Engineer: The target is bacterial molybdenum cofactor biosynthesis protein B: MKYKVAIITVSDKSSKGQREDLSGKVIEDMVSSWAEVISYKIVPDEKDLIKKAIIDELDKVDLILTNGGTGLHPRDVTPDATLEIIEKEVPGIAEAMRLVGLAKTKTAMLSRAVAGIKGKTLVINLPGSPKAVRECLEVIIDALPHAIDKLKGDPSECSR

The starting design is a 92-residue minibinder: SPRSLEALEEELGPVDDEEYRELRRRVPPYYRGYIANTVPAMGNLSPEEREKYYRFLLRLVLRGMERMEAEGADYYDVTFTFRGREFTIILR

Where do they meet?

Analyst: All structures and binding effects here are computed predictions, not measurements. The binder's third strand runs along the target's strand at Y40, while its second helix lies over target Y40, I42 and the stretch from S14 to D21. Binder Y75, D77 and R92 reach the target helix carrying L49 and K52.

Engineer: Would A41→V + P47→E disrupt binding?

Analyst: Yes, predicted binding is weaker, so the starting design remains the parent sequence. Binder A41, in helix 2, rests on target Y40, while P47 in helix 3 has no lasting contact. Branched valine may crowd the tyrosine, but the variant cannot be placed reliably, and either substitution could be responsible.

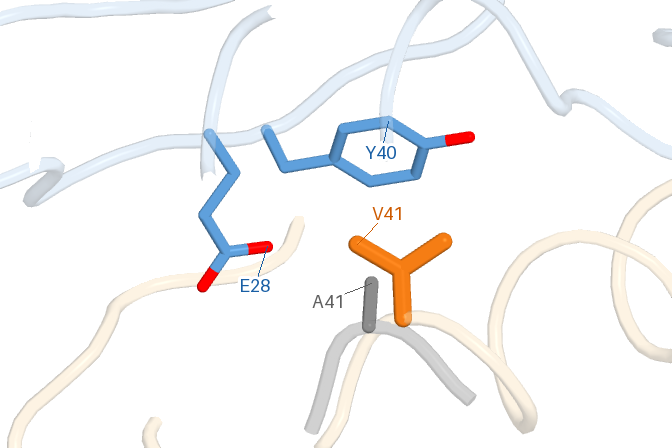
A41→V beside target E28 and Y40, with the old side chain gray, the new one orange and target residues blue. Throughout, dashed lines are the polar contacts of just the one model drawn; the text follows the consensus of the predictions, so the two can differ.

Engineer: Could G84→M + R85→F cost the binder some grip?

Analyst: Yes, the predicted grip loosens greatly, leaving no dependable pose. Binder R85, in strand 3, forms a salt bridge with target E28 and a hydrogen bond to the V37 backbone. Phenylalanine can do neither. Loop residue G84 has no steady contact, though replacing a flexible glycine might also strain the binder.

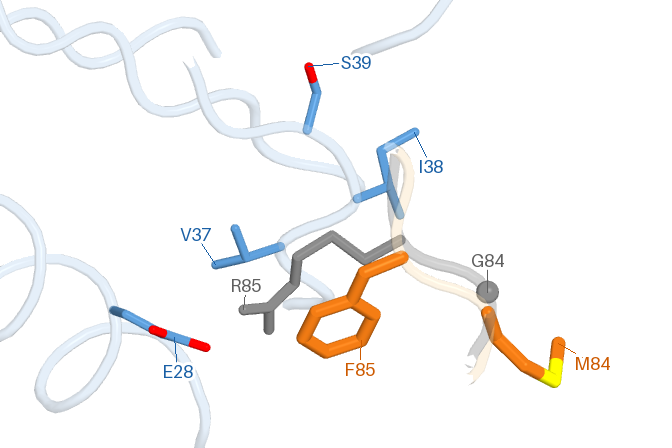
G84→M + R85→F near target E28, V37, I38 and S39.

Engineer: Does P40→A + F87→Y do anything to binding at all?

Analyst: Yes, it greatly strengthens predicted binding, and this variant becomes the parent sequence. In strand 3, Y87 lies against target Y40 as phenylalanine does. In helix 2, A40 grazes target K25, where proline has no steady contact, and binder N37 loses contacts with target D21 and I42. The contacts don't explain the gain. Removing proline may steady the helix, but neither substitution is tested alone.

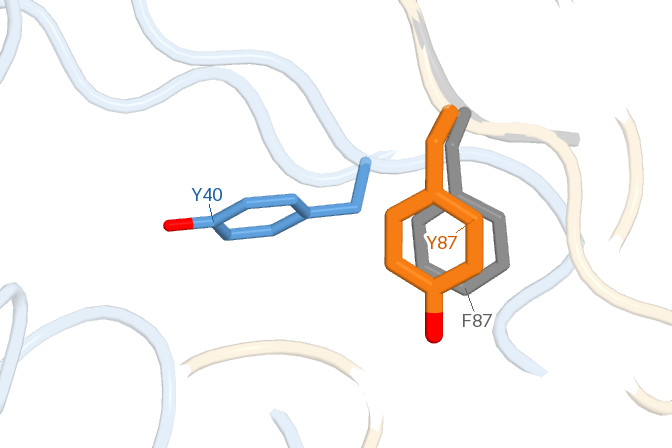
F87→Y beside target Y40.

Engineer: Would the E86→Y + Y87→W variant bind less well than the parent sequence?

Analyst: Yes, far less well, by prediction. Binder position 86 keeps its backbone hydrogen bonds with target I38 and Y40, and W87 still meets Y40. Removing glutamate ends a close approach to the like-charged target E57, but also the salt bridge with K60. That lost bridge or tryptophan's bulk may be the cost.

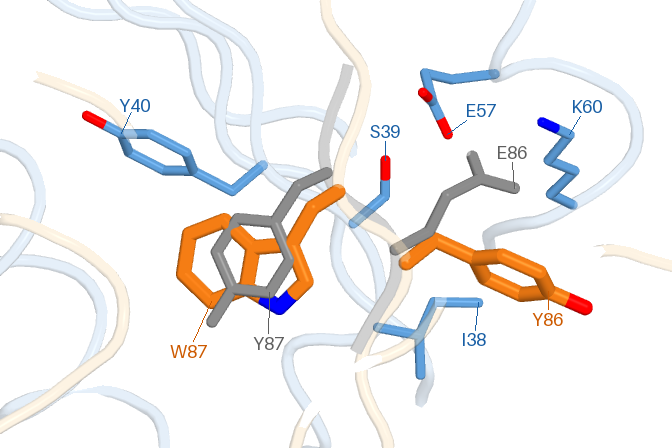
E86→Y + Y87→W with target I38, S39, Y40, E57 and K60.

Engineer: Does L8→N weaken or strengthen the grip?

Analyst: It strengthens the predicted grip considerably and is carried forward. Neither residue at this position in strand 1 touches the target steadily. Elsewhere, binder Y30 gains contact with target S15, and binder E86 is no longer close to target S39 or E57. The effect is presumably indirect, and these small changes don't clearly account for it.

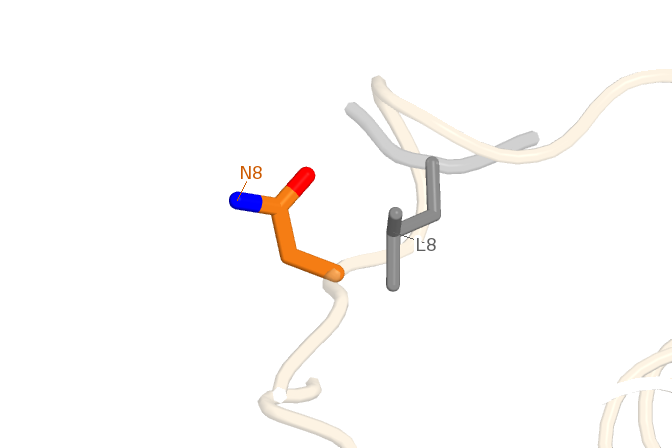
L8→N, with the old binder laid onto the new pose and no target residue close enough to draw.

Engineer: Rate Y75→W + G84→Y: helps, hurts, or neutral?

Analyst: Neutral in the prediction, so neither loop substitution is kept. Binder Y75 touches target L49 and K52, whereas tryptophan retains only K52. Position 84 just brushes target E36 and I38 either way, so the larger rings appear to add nothing useful.

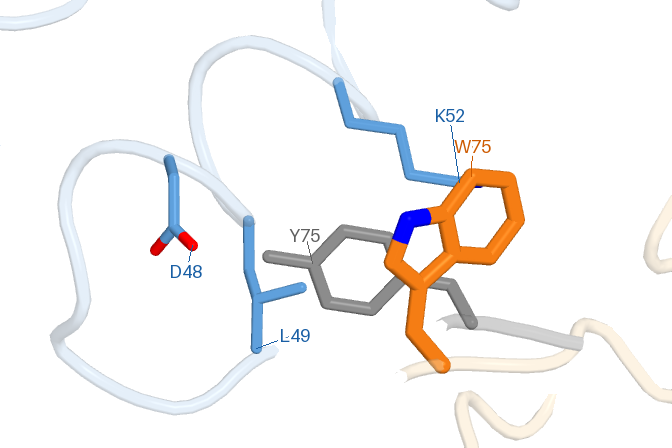
Y75→W near target D48, L49 and K52.

Engineer: Would G33→L + R85→M disrupt binding?

Analyst: Yes, predicted binding is badly disrupted, with no trustworthy pose. Binder G33, in helix 2, only skims target K16 and G17. Methionine keeps much of arginine's length but cannot replace its salt bridge to target E28 or its hydrogen bond to V37. That is a plausible cause, though this pair cannot exclude the leucine.

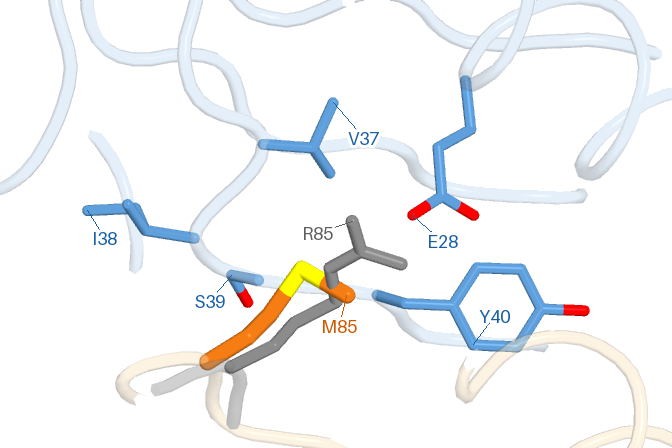
R85→M beside target E28 and V37 through Y40.

Engineer: Could A41→I + R85→P loosen the binder's hold?

Analyst: Yes, the modelled hold loosens sharply. Binder I41 keeps target Y40 and also reaches G24, but of arginine's contacts P85 retains only target I38. Binder E86 also loses its bridge to target K60. Proline lacks arginine's charge and generally suits strands poorly, which may outweigh any added packing.

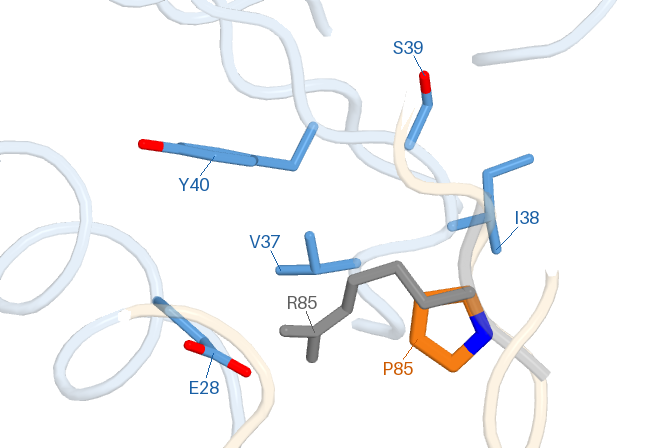
R85→P beside target E28 and V37 through Y40.

Engineer: Does G33→L + Y75→F affect binding at all?

Analyst: Yes, it is predicted to weaken it severely. Leucine adds bulk where glycine is near target K16 and G17, and phenylalanine removes the hydroxyl from the ring lying on target L49 and K52. No reliable pose emerges, so the contacts cannot show which matters.

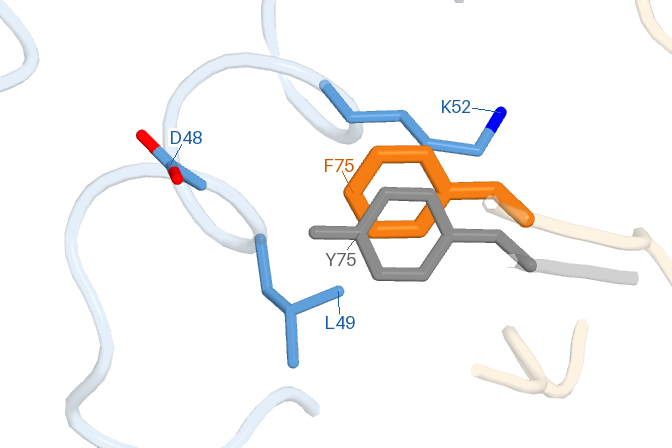
Y75→F near target D48, L49 and K52.

Engineer: Would D77→Y + R92→V bind less well than the parent sequence?

Analyst: Yes, it is expected to bind much less well. Binder D77 in strand 2 pairs with target K52, and terminal R92 with target E46. Both salt bridges vanish. Y77 instead touches target K41 and hydrogen-bonds to D56, while V92 scarcely reaches target L49, which arginine lies against. The new contacts apparently cannot replace the charge pairs.

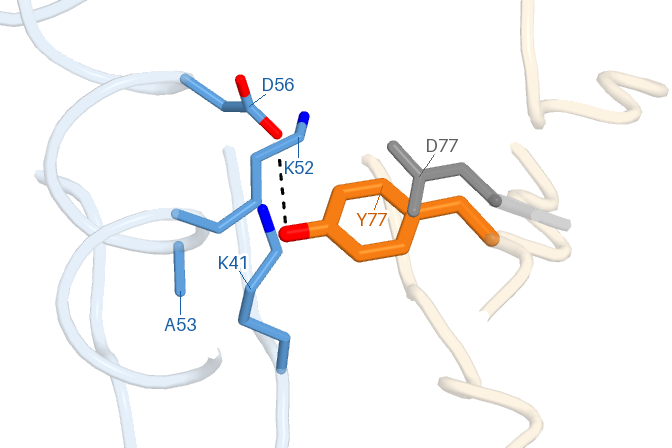
D77→Y with target K41, K52, A53 and D56.

Engineer: Does Y30→R + D74→E weaken or strengthen the grip?

Analyst: Neither, the computed grip is essentially unchanged, and the parent sequence stays. In helix 2, R30 trades tyrosine's contacts with target S15 and K16 for a salt bridge to D12 and contact with S14. Loop position 74 has no steady contact either way. The pose shifts, with binder Y34 hydrogen-bonding to the target backbone at S11 instead of I42. Gains and losses seem to cancel.

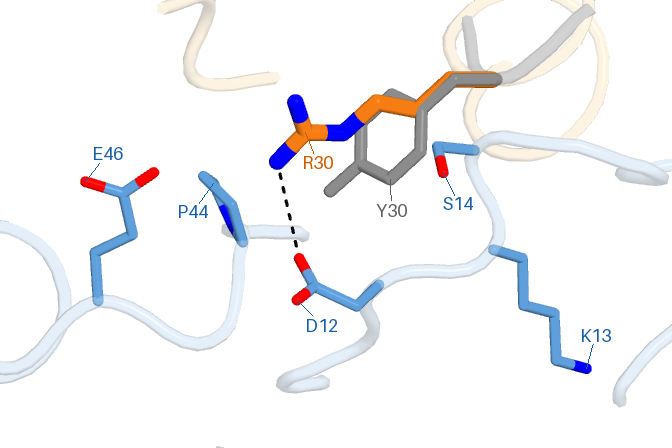
Y30→R near target D12, K13, S14, P44 and E46, with the old binder laid onto the new pose.

Engineer: How does E9→L + Y34→Q rate?

Analyst: It hurts predicted binding a great deal. Loop position 9 makes no lasting contact before or after. In helix 2, Q34 preserves tyrosine's hydrogen bond to the target I42 backbone but loses its packing against S15 and I42. This suggests the ring matters, although the leucine may contribute.

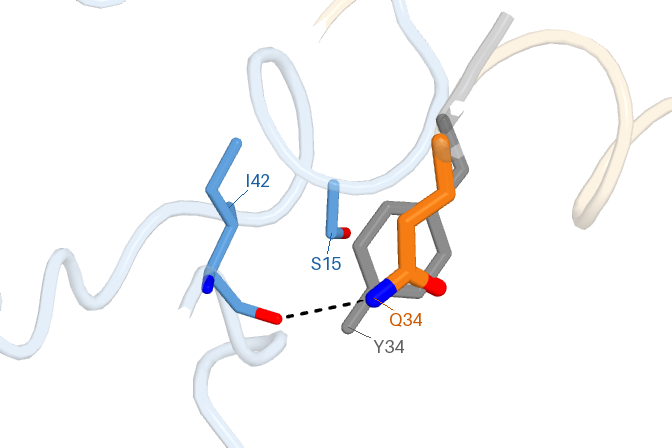
Y34→Q beside target S15 and I42.

Engineer: Would D77→H alone disrupt binding?

Analyst: Yes, severely, according to the prediction. Histidine loses the salt bridge to target K52 and only grazes D56, while binder Y30 and R85 lose some packing. Aspartate is favored despite the negative target D56 nearby, probably because pairing with K52 outweighs that repulsion.

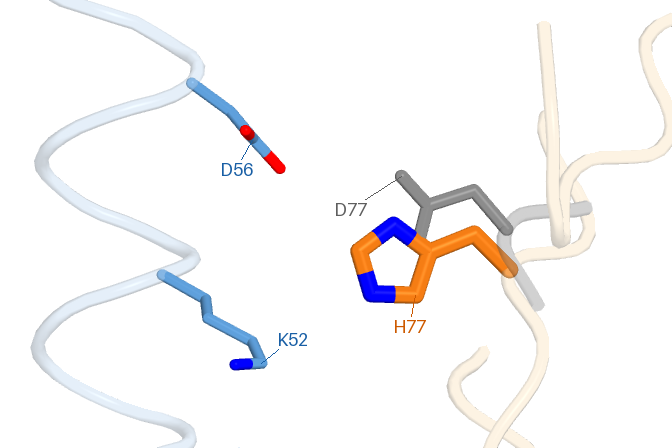
D77→H beside target K52 and D56.

Engineer: Could Y34→W cost some grip?

Analyst: No, the predicted grip stays about as before, and the substitution is not kept. Tryptophan preserves the packing against target S15 and I42 and the backbone hydrogen bond, and adds P44, while binder Y30 loses target S15. There seems to be room for a larger ring, without clear benefit.

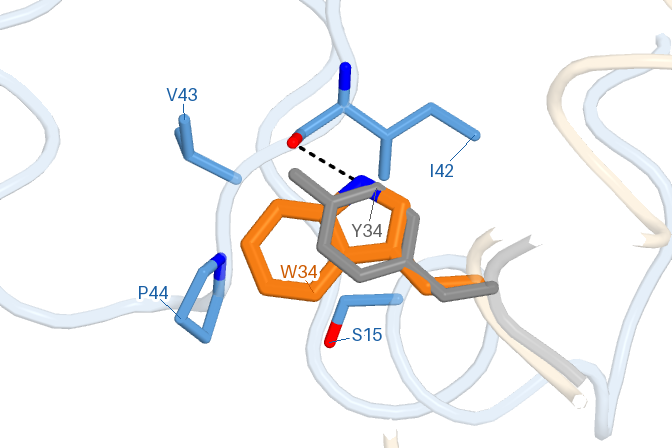
Y34→W with target S15, I42, V43 and P44.

Engineer: Does Y34→F + N37→T do anything to binding?

Analyst: Yes, it strengthens predicted binding, and both enter the parent sequence. The pose shifts. F34 gives up target S15 and the hydrogen bond to I42, and nestles against S11, I42, V43 and P44. One helical turn along, T37 bonds to the target backbone at D21 instead of S14 and R19, and touches D21 and I42. Binder N44 gains a hydrogen bond to target K25, and binder T88 pairs backbones with target I42. Less polar side chains may fit this largely hydrophobic patch better, but neither earns the credit alone.

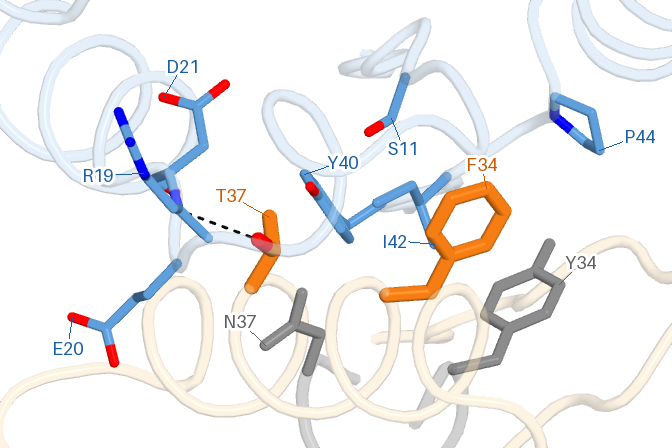
Y34→F + N37→T among target S11, R19, D21, I42 and P44.

Engineer: Would G33→L alone bind less well than this parent sequence?

Analyst: No, it is predicted to bind about as well, and glycine stays. G33 now just brushes target Q18, while leucine lies against S15, Q18 and R19 without evident benefit. This hints that R85→M and Y75→F drive the losses when paired with it, but those variants have a different parent sequence, from before the pose shift.

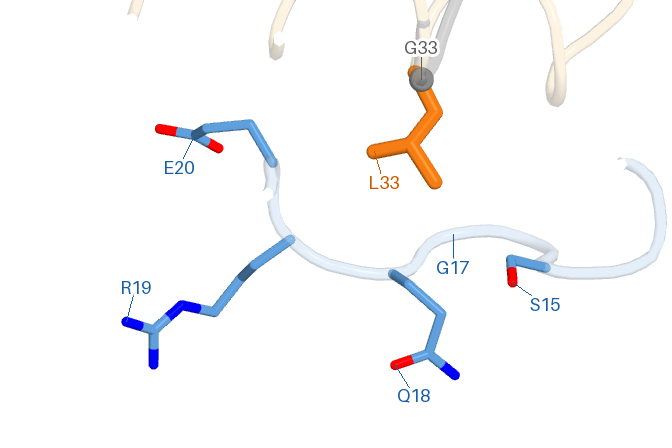
G33→L near target S15, G17, Q18, R19 and E20.

Engineer: Which design is best overall?

Analyst: The one carrying L8→N + Y34→F + N37→T + P40→A + F87→Y, which has a confidently modelled interface and is predicted to bind far better than the start: SPRSLEANEEELGPVDDEEYRELRRRVPPYYRGFIATTVAAMGNLSPEEREKYYRFLLRLVLRGMERMEAEGADYYDVTFTFRGREYTIILR

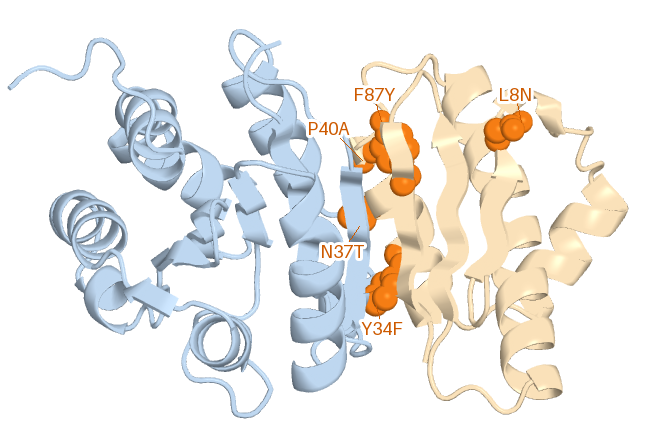
The final complex, with the target pale blue, the binder pale orange and side chains that differ from the start as orange spheres.

Engineer: What does this target want from a binder?

Analyst: The predictions favor a strand that pairs backbones with target I38, Y40 and I42 through binder positions 86, 88 and 90, flanked by complementary charges: binder R85 for target E28, D77 for target K52, and R92 for target E46 and D48. Only D77 has support from a single substitution.

They also favor a helix with an aromatic ring at binder position 34 against target I42 to P44, best as phenylalanine together with T37, and small alanines at 40 and 41. Binder A41 and Y87 cover target Y40, and binder Y75 covers target L49 and K52. Away from the interface, asparagine is preferred to leucine at binder position 8.

The predictions argue against removing those charges or the ring at 34 and, more tentatively, against proline in the helix or pairing strand and extra bulk at 41, 86 or 87. A side chain that merely touches more of the target need not improve predicted binding.